A nanobody against a flavin reductase-like protein from Sharpea

The site on this flavin reductase-like domain-containing protein from Sharpea posed a problem of mixed chemistry. Its helices, strands and loops placed lysines and arginines among hydrophobic side chains and backbone polar groups. A binder had to cover the greasy parts while replacing the water it stripped from the polar ones. All structures and binding effects described here were computed, and none was measured.

Target sequence: MEFDMNVFDCFVNQALLGVGDKEHFNAMTIGWGALGTMWSKPCCTVYVRHSRYTHELLEDNDIFTVSFFEPKYKKNMVVYGQKSGRDTDKEAISGFTLEKKGEGVGFKEAKKTLVCRKLYKQTLDTKLMPQDIVEKHYPDGNVHDMYIAEVLEIID

Starting nanobody, numbered sequentially along the chain: QVQLQESGGGLVQAGGSLRLSCAASGGTIRLIIMGWFRQAPGKEREFVAASFDDGDTTYYADSVRGRFTISRDNAKNTVYLEMNSLKPEDTAVYYCAAIGEEALSGGAEGGFRFWGQGTQVTVSS

Predicted structure:
Amino acid sequence: MEFDMNVFDCFVNQALLGVGDKEHFNAMTIGWGALGTMWSKPCCTVYVRHSRYTHELLEDNDIFTVSFFEPKYKKNMVVYGQKSGRDTDKEAISGFTLEKKGEGVGFKEAKKTLVCRKLYKQTLDTKLMPQDIVEKHYPDGNVHDMYIAEVLEIID
Amino acid sequence: QVQLQESGGGLVQAGGSLRLSCAASGGTIRLIIMGWFRQAPGKEREFVAASFDDGDTTYYADSVRGRFTISRDNAKNTVYLEMNSLKPEDTAVYYCAAIGEEALSGGAEGGFRFWGQGTQVTVSS
């Protein structure tokens, strides 16, 4: 398994976290993530605020995808920044096409897709953070859950 | 603060045409996507059309493709919806909506964050 992108750039330039099947799918933009090894498995770590609709879908789904795109799609991706996806047809607005990617669902237009299976979830505890991080990112208490997942497949 | 103001709604006979306008004012934020949603009585609000700030990229809901045309004038921060071959099913309140450039920064606060108050379109048979 080989990942040939700069990990310090690929998340900060945004990716899409996708959950569900073609009939009940949602995605959100993510700007944070990590890749590495944990429990002797290739792993992807993602962070999802409790307020996001995608968080609800992650509770009921073991598989998610992380999709990376060429820069020309940046504007299309921002459609997925909507906090609630249940009231909009994001694919019609973005022009992206849903496509099966291994055990998950991703986007035809993606440059690279990680197919991930959840292994662990933890709610971040602001008491364990420097105060300046809490003030900048969690002034309203809307914390992230951290998800650690096995990378089952990388699809180019 | 960005404000969106719709105009051009009204009553029209089936088969007729109508042109909606939405002007953005009150801010310096570039609007990278502008579009239209509609809500008929007793129904959920639905997407109609969107135009990107490049002047060429547009997307439509299936129910309006071929009949409606979205365009925008970036110099005026205004988006237009030309509605042709109107049907009674097109009767709804039409809302202008926009995504600002801050959505490109990542993190979370993307999506359609700016909304107009809506303009009524009524298509009589």
């Amino acid at each position: 398994m080989e990942f040939d992108m700069n990990v310090f750039d690929c998340f900060v330039n945004q990716a899409l976290l996708g959950v569900g099947d073609k009939e009940h799918f949602n995605a959100m933009t993510i700007g944070w993530g990590a890749l590495g090894t944990m429990w002797s498995k290739p792993c992807c770590t993602v962070y999802v605020r409790h307020s996001r609709y995608t968080h609800e879908l992650l509770e009921d789904n073991d598989i998610f995808t992380v999709s990376f795109f060429e820069p020309k799609y940046k504007k299309n991706m921002v459609v997925y920044g909507q906090k609630s996806g249940r009231d909009t047809d994001k694919e019609a607005i973005s022009g992206f096409t849903l496509e099966k990617k291994g055990e998950g669902v991703g986007f035809k237009e993606a440059k690279k897709t990680l197919v991930c299976r959840k292994l662990y979830k933890q709610t971040l505890d602001t008491k364990l953070m420097p105060q300046d991080i809490v003030e900048k990112h969690y002034p309203d208490g809307n914390v992230h859950d951290m998800y650690i997942a096995e990378v089952l497949e990388i699809i180019d | 603060q960005v404000q969106l103001q719709e105009s051009g709604g009204g009553l029209v006979q089936a088969g007729g045409s109508l042109r909606l306008s939405c002007a953005a004012s009150g801010g310096t934020i570039r609007l990278i996507i502008m579009g239209w949603f509609r809500q008929a009585p007793g129904k959920e609000r639905e997407f109609v059309a969107a135009s990107f700030d490049d002047g060429d990229t547009t997307y439509y809901a299936d129910s309006v493709r071929g009949r409606f045309t979205i365009s925008r004038d970036n110099a005026k921060n205004t988006v237009y919806l030309e509605m042709n071959s109107l049907k009674p099913e097109d009767t709804a309140v039409y809302y202008c909506a926009a995504i600002g450039e801050e959505a490109l920064s990542g993190g979370a606060e993307g999506g359609f964050r700016f909304w107009g108050q809506g303009t009524q379109v009524t298509v009589s048979s």

In the starting model, the binder's framework residues Phe37 and Phe47 rested on target Ile93. In CDR2, Phe52 lay against target Lys75 and Asn76, and Asp53 formed a salt bridge with Lys75. CDR3 covered target Val78 and Val79.

The first step changed Gly107 to Asp in CDR3 and was predicted to strengthen binding greatly. Glycine had only grazed target Gln14. Aspartate formed salt bridges with target Arg49 and Arg52 and a hydrogen bond with His144, while its backbone also bonded to Arg52. A compact carboxylate apparently suited this basic cluster, which offered both opposite charge and hydrogen-bond donors. Asp107 was carried forward.

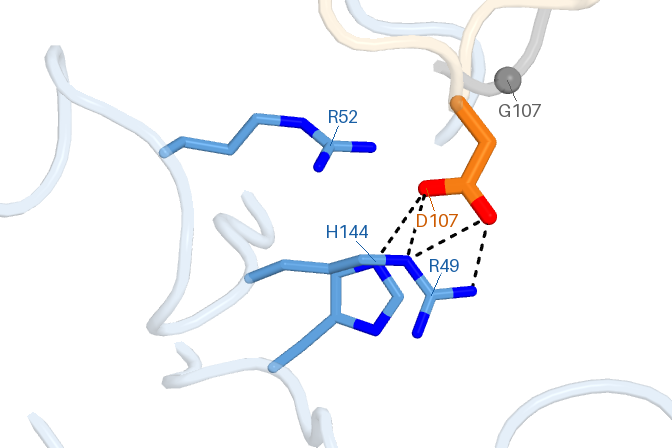
Gly107 to Asp beside target Arg49, Arg52 and His144, with the old side chain gray, the new one orange and the target's residues blue. Here and below, any dashes link polar atoms that lie close in one sampled model; the text goes by what most predictions agree on, which may be fewer bonds.

Changing Gly110 to Gln and Phe112 to Gln, both in CDR3, gave a much poorer predicted binder than the best design so far. Gly110 had lain lightly against target Val78, Tyr80 and Gln82, and Phe112 had packed on Ile93. The variant could not be placed reliably. Crowding at the glycine or loss of the hydrophobic ring could have been responsible, but the two were not separated.

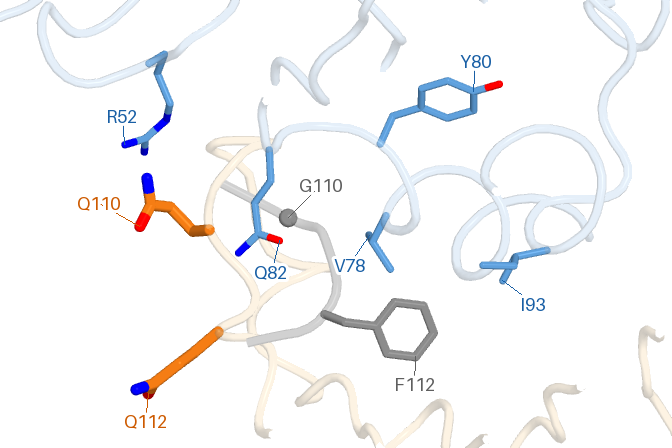
Gly110 to Gln and Phe112 to Gln, laid onto the earlier pose, near target Arg52, Val78, Tyr80, Gln82 and Ile93.

The next step combined Thr58 to Arg in CDR2 with Asp107 to Gly, and the result was predicted to bind far worse. Neither residue at position 58 made lasting contact with the target. Glycine gave up the bonds to target Arg49, Arg52 and His144, and neighboring binder Gly106 lost its backbone bond to target Gly31. Given the first step, losing the carboxylate was the likely cause, although Arg58 was never tested alone.

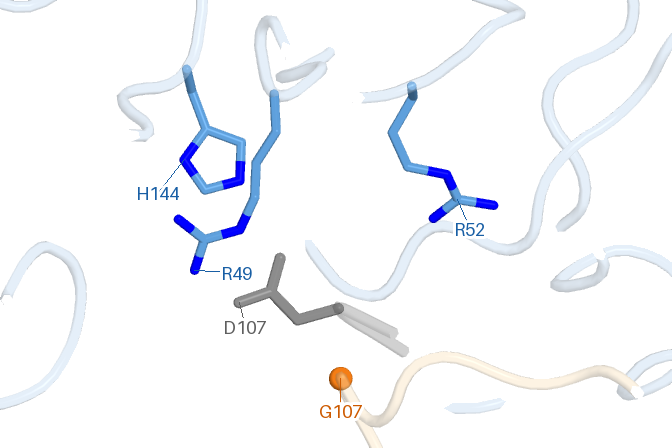
Asp107 to Gly, with target Arg49, Arg52 and His144.

Leu104 to Glu together with Gly110 to Ser, again in CDR3, was predicted to be very harmful. Leucine had packed against target Lys74 and Lys75, and its backbone had bonded to Gln14. Lysines offer hydrocarbon stems as well as charged tips, so an acid need not suit them better than a leucine does. With no trustworthy model of the variant, however, neither that exchange nor the added bulk at position 110 could be singled out.

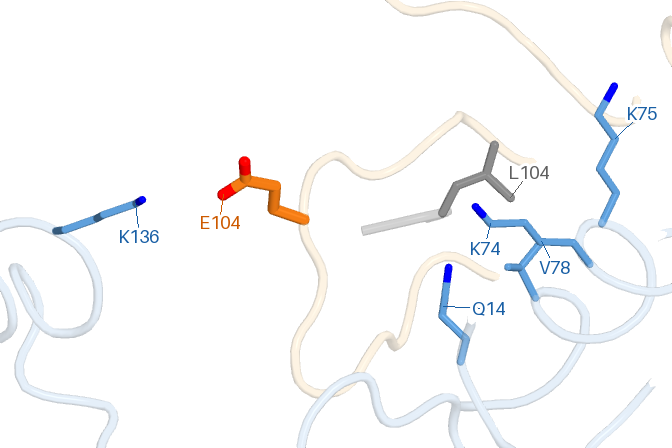
Leu104 to Glu, superimposed on the earlier pose, near target Gln14, Lys74, Lys75, Val78 and Lys136.

Phe52 to Tyr in CDR2, made with Ser105 to Glu in CDR3, was predicted to strengthen binding. Tyrosine kept the ring against target Lys75 and Asn76 and added a hydrogen bond to the backbone of Ile93. Glu105 bonded to target Gln14, which serine had hardly reached, but did so through its backbone. Elsewhere, binder Phe37 and Arg45 gained contacts around target Ser84, while Asp107 lost its salt bridge to Arg52. Both changes were kept, although this step alone could not divide the credit.

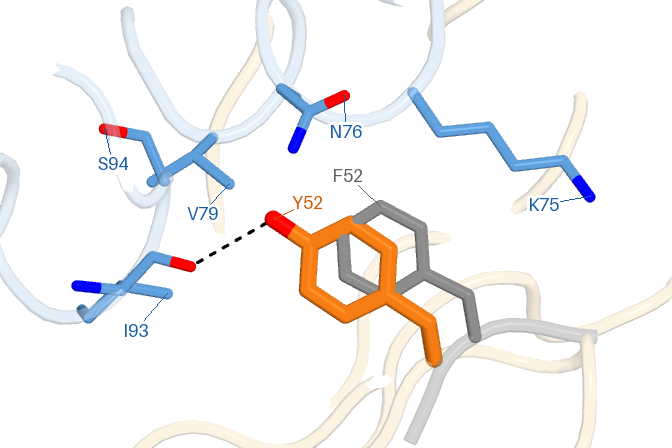
Phe52 to Tyr among target Lys75, Asn76, Val79, Ile93 and Ser94.

Returning Tyr52 to Phe, with Glu105 retained, was predicted to weaken binding. The ring still lay on target Lys75 and Asn76, but the bond to Ile93 disappeared, as did the framework contacts around Ser84. This comparison isolated the hydroxyl and suggested that it contributed in this setting.

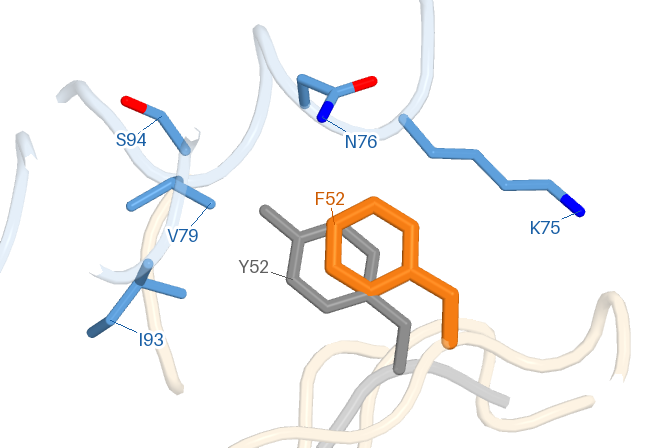
Tyr52 to Phe, with target Lys75, Asn76, Val79, Ile93 and Ser94.

Glu109 to Ser in CDR3 produced a poorer predicted binder. Glutamate had stretched along target Arg52, Gly81 and Gln82, forming a salt bridge with Arg52 and a hydrogen bond to the backbone of Tyr53. Serine merely brushed target Lys83, and the framework contacts shifted. The short, neutral side chain presumably lacked both the reach and the charge for this spot.

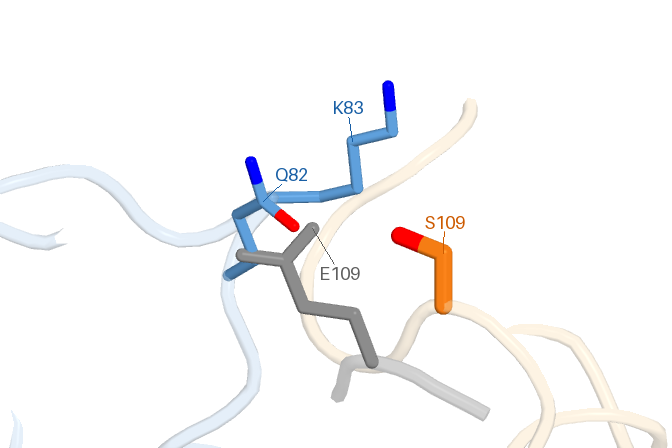
Glu109 to Ser near target Gln82 and Lys83, with the old binder laid onto the new pose.

Arg113 to Gln, also in CDR3, was predicted to be harmless but no improvement. Glutamine made a hydrogen bond to target Gln82, which arginine had scarcely touched, and the backbone of binder Phe112 bonded there too. Meanwhile the contacts of binder Phe37 and Arg45 around target Ser84 were lost. Gains and losses may have cancelled, and Arg113 stayed.

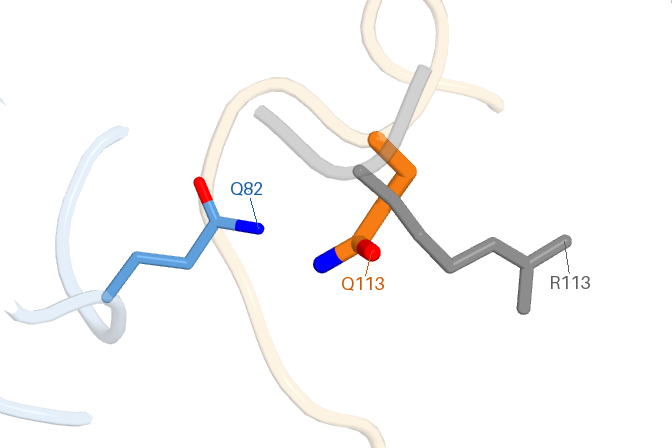
Arg113 to Gln beside target Gln82.

With Glu109 changed to Pro, the design was inferior by the score. Proline made only glancing contact with target Arg52, and adjacent binder Gly110 lost its backbone pairing with Gln82. The rigid ring may have disturbed the loop, but the simpler inference covered serine as well: both replacements removed a carboxylate that had engaged Arg52 and Tyr53.

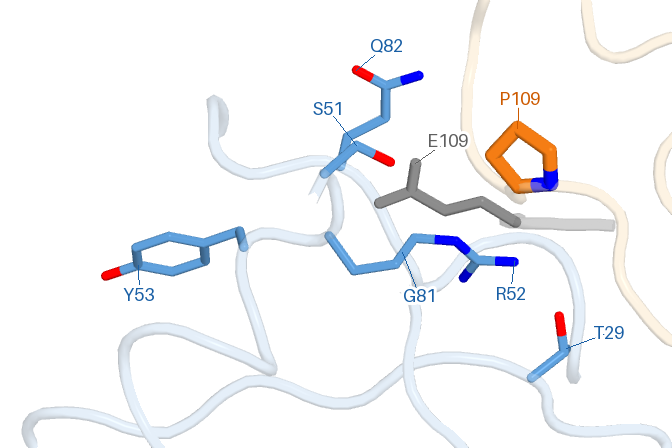
Glu109 to Pro among target Thr29, Ser51, Arg52, Tyr53, Gly81 and Gln82.

Tyr52 to Thr was predicted to weaken binding severely. Threonine held no consistent contact with the target, so the packing on Lys75 and Asn76 vanished along with the bond to Ile93. Binder Leu104 also left target Lys75. Since phenylalanine had cost less, the ring appeared to matter most, and a hydroxyl on a short side chain was no substitute.

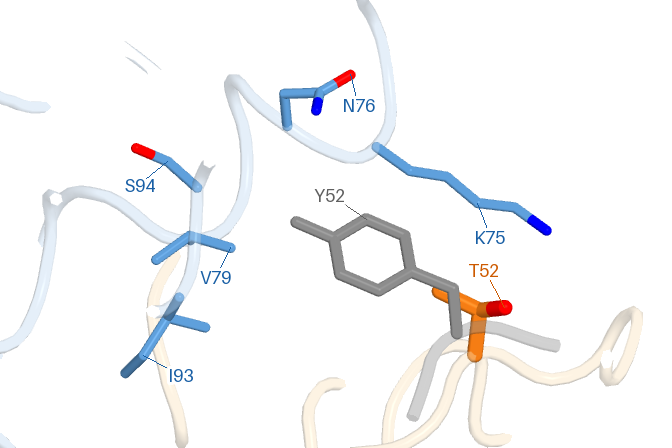
Tyr52 to Thr, with target Lys75, Asn76, Val79, Ile93 and Ser94.

Changing Tyr59 to Ile in CDR2 left predicted binding about the same. Tyrosine had spread over target Ala92, Ile93, Ser94 and Gly95, whereas isoleucine covered only Ala92 and Ile93. Binder Phe37 also lost its packing on target Ser84, Gly85 and Ile93. The broader coverage therefore seemed dispensable, but the change offered no gain and was not kept.

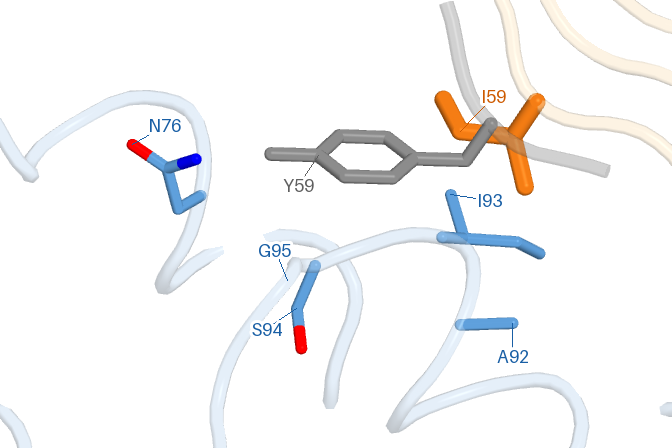
Tyr59 to Ile near target Asn76, Ala92, Ile93, Ser94 and Gly95.

Tyr52 to Phe paired with Tyr59 to Trp was predicted to bind much worse. Tryptophan packed on target Ala92 and Ile93 and hydrogen-bonded to their backbone. Phe52, however, retained only Lys75, and binder Phe37 lost its packing as in the previous step. The penalty exceeded that of Phe52 alone, suggesting that the bulky indole fitted poorly, at least beside phenylalanine, despite its new bonds.

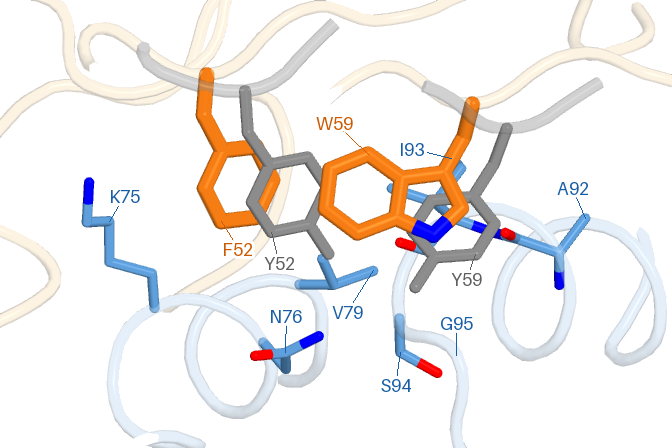
Tyr59 to Trp and Tyr52 to Phe, with target Lys75, Asn76, Val79 and Ala92 through Gly95.

Tyr59 to Arg gave a better predicted binder. Arginine packed on target Ala92 and Ile93, much as isoleucine had, and binder Leu104 lost contact with target Lys75. These contacts did not explain the gain. A longer-range attraction to acidic target residues such as Asp89 was conceivable, but no salt bridge from the arginine appeared. Arg59 joined the best design so far.

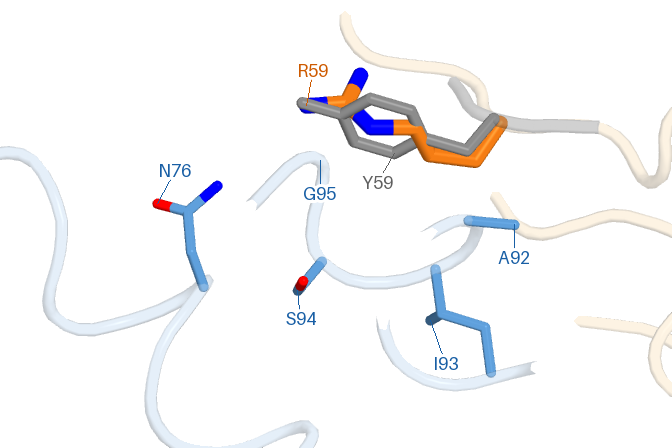
Tyr59 to Arg beside target Asn76, Ala92, Ile93, Ser94 and Gly95.

Arg59 to Glu was predicted to be strongly harmful. Where arginine had rested on target Ala92 and Ile93, no dependable arrangement of the complex emerged with glutamate. The series suggested a charge preference, with arginine ahead of neutral tyrosine and isoleucine and the acid far behind. A carboxylate could also have been costly to bury against these nonpolar side chains.

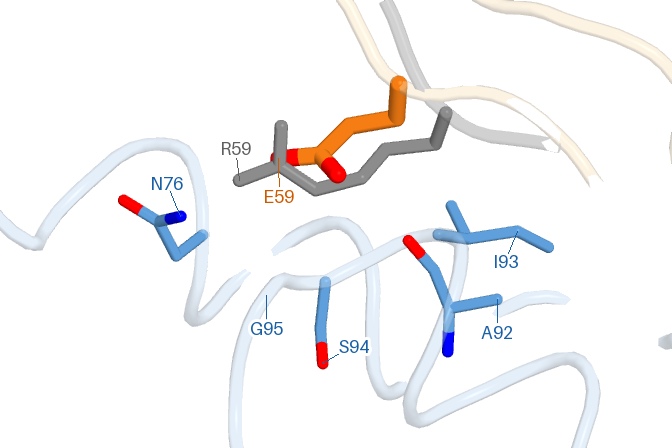
Arg59 to Glu, with target Asn76, Ala92, Ile93, Ser94 and Gly95.

Gly106 to Gln in CDR3 made little difference to predicted binding. Glutamine preserved the backbone pairing with target Gly31, added a side-chain bond to that backbone, and packed on Val12, Gly31 and Trp32. Binder Glu109, however, lost its contacts with target Tyr53 and Gly81. The loop seemed to have traded one hold for another, and glycine was retained.

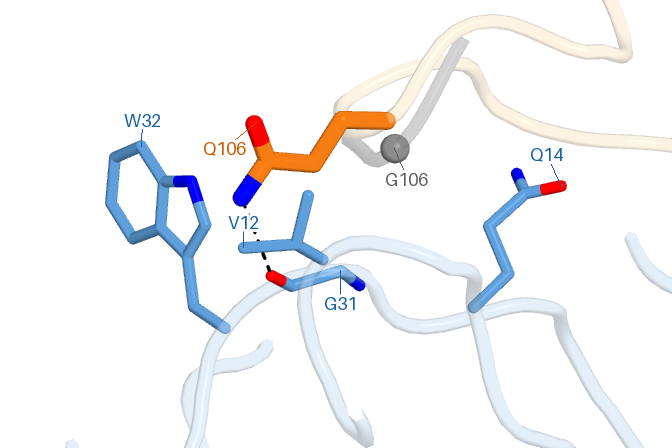
Gly106 to Gln among target Val12, Gln14, Gly31 and Trp32.

Tyr52 to Phe, now made in the presence of Arg59, was predicted to be roughly neutral. Phenylalanine kept target Lys75 but lost Asn76 and the bond to Ile93, and binder Glu109 slipped from target Tyr53 and Gly81. This time binder Arg59 formed hydrogen bonds to the backbone of target Ile93 and Ser94. Arginine may thus have taken over the hydroxyl's role, which would explain why the same change had been costly earlier. Tyr52 remained.

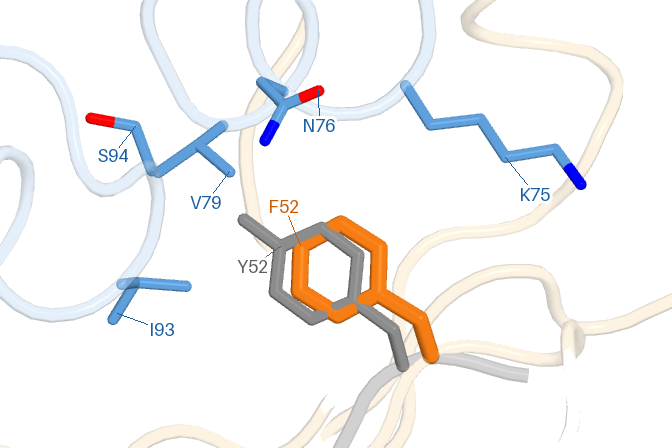
Tyr52 to Phe near target Lys75, Asn76, Val79, Ile93 and Ser94.

The best design overall carried Phe52 to Tyr, Tyr59 to Arg, Ser105 to Glu and Gly107 to Asp. It was predicted to bind far better than the starting nanobody, and its interface was modelled with confidence.

Final sequence: QVQLQESGGGLVQAGGSLRLSCAASGGTIRLIIMGWFRQAPGKEREFVAASYDDGDTTRYADSVRGRFTISRDNAKNTVYLEMNSLKPEDTAVYYCAAIGEEALEGDAEGGFRFWGQGTQVTVSS

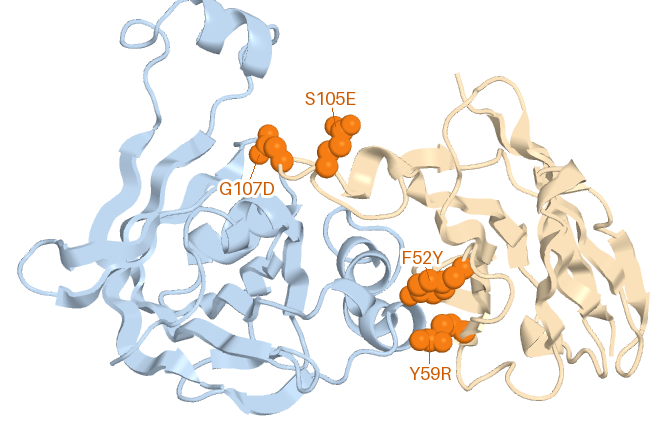
The whole final complex, with the target pale blue, the binder pale orange and the side chains that differ from the start as orange spheres.

For this target, the predictions favored acids in CDR3 facing the basic cluster: Asp107 at target Arg49 and His144, and Glu109 at target Arg52. They favored an aromatic ring at binder position 52 against target Lys75, with a donor for the Ile93 backbone supplied by Tyr52 or, apparently, by Arg59. Arginine was the best residue tried at position 59, while positions 106 and 113 tolerated glutamine without benefit.

The predictions disfavored removing either acid, replacing the ring at 52 with a small side chain, placing an acid at 59, or combining Trp59 with Phe52. Leu104, Gly110 and Phe112 seemed best left alone, although they were changed only in pairs. Added hydrogen bonds were not enough to improve predicted binding when established contacts were lost elsewhere.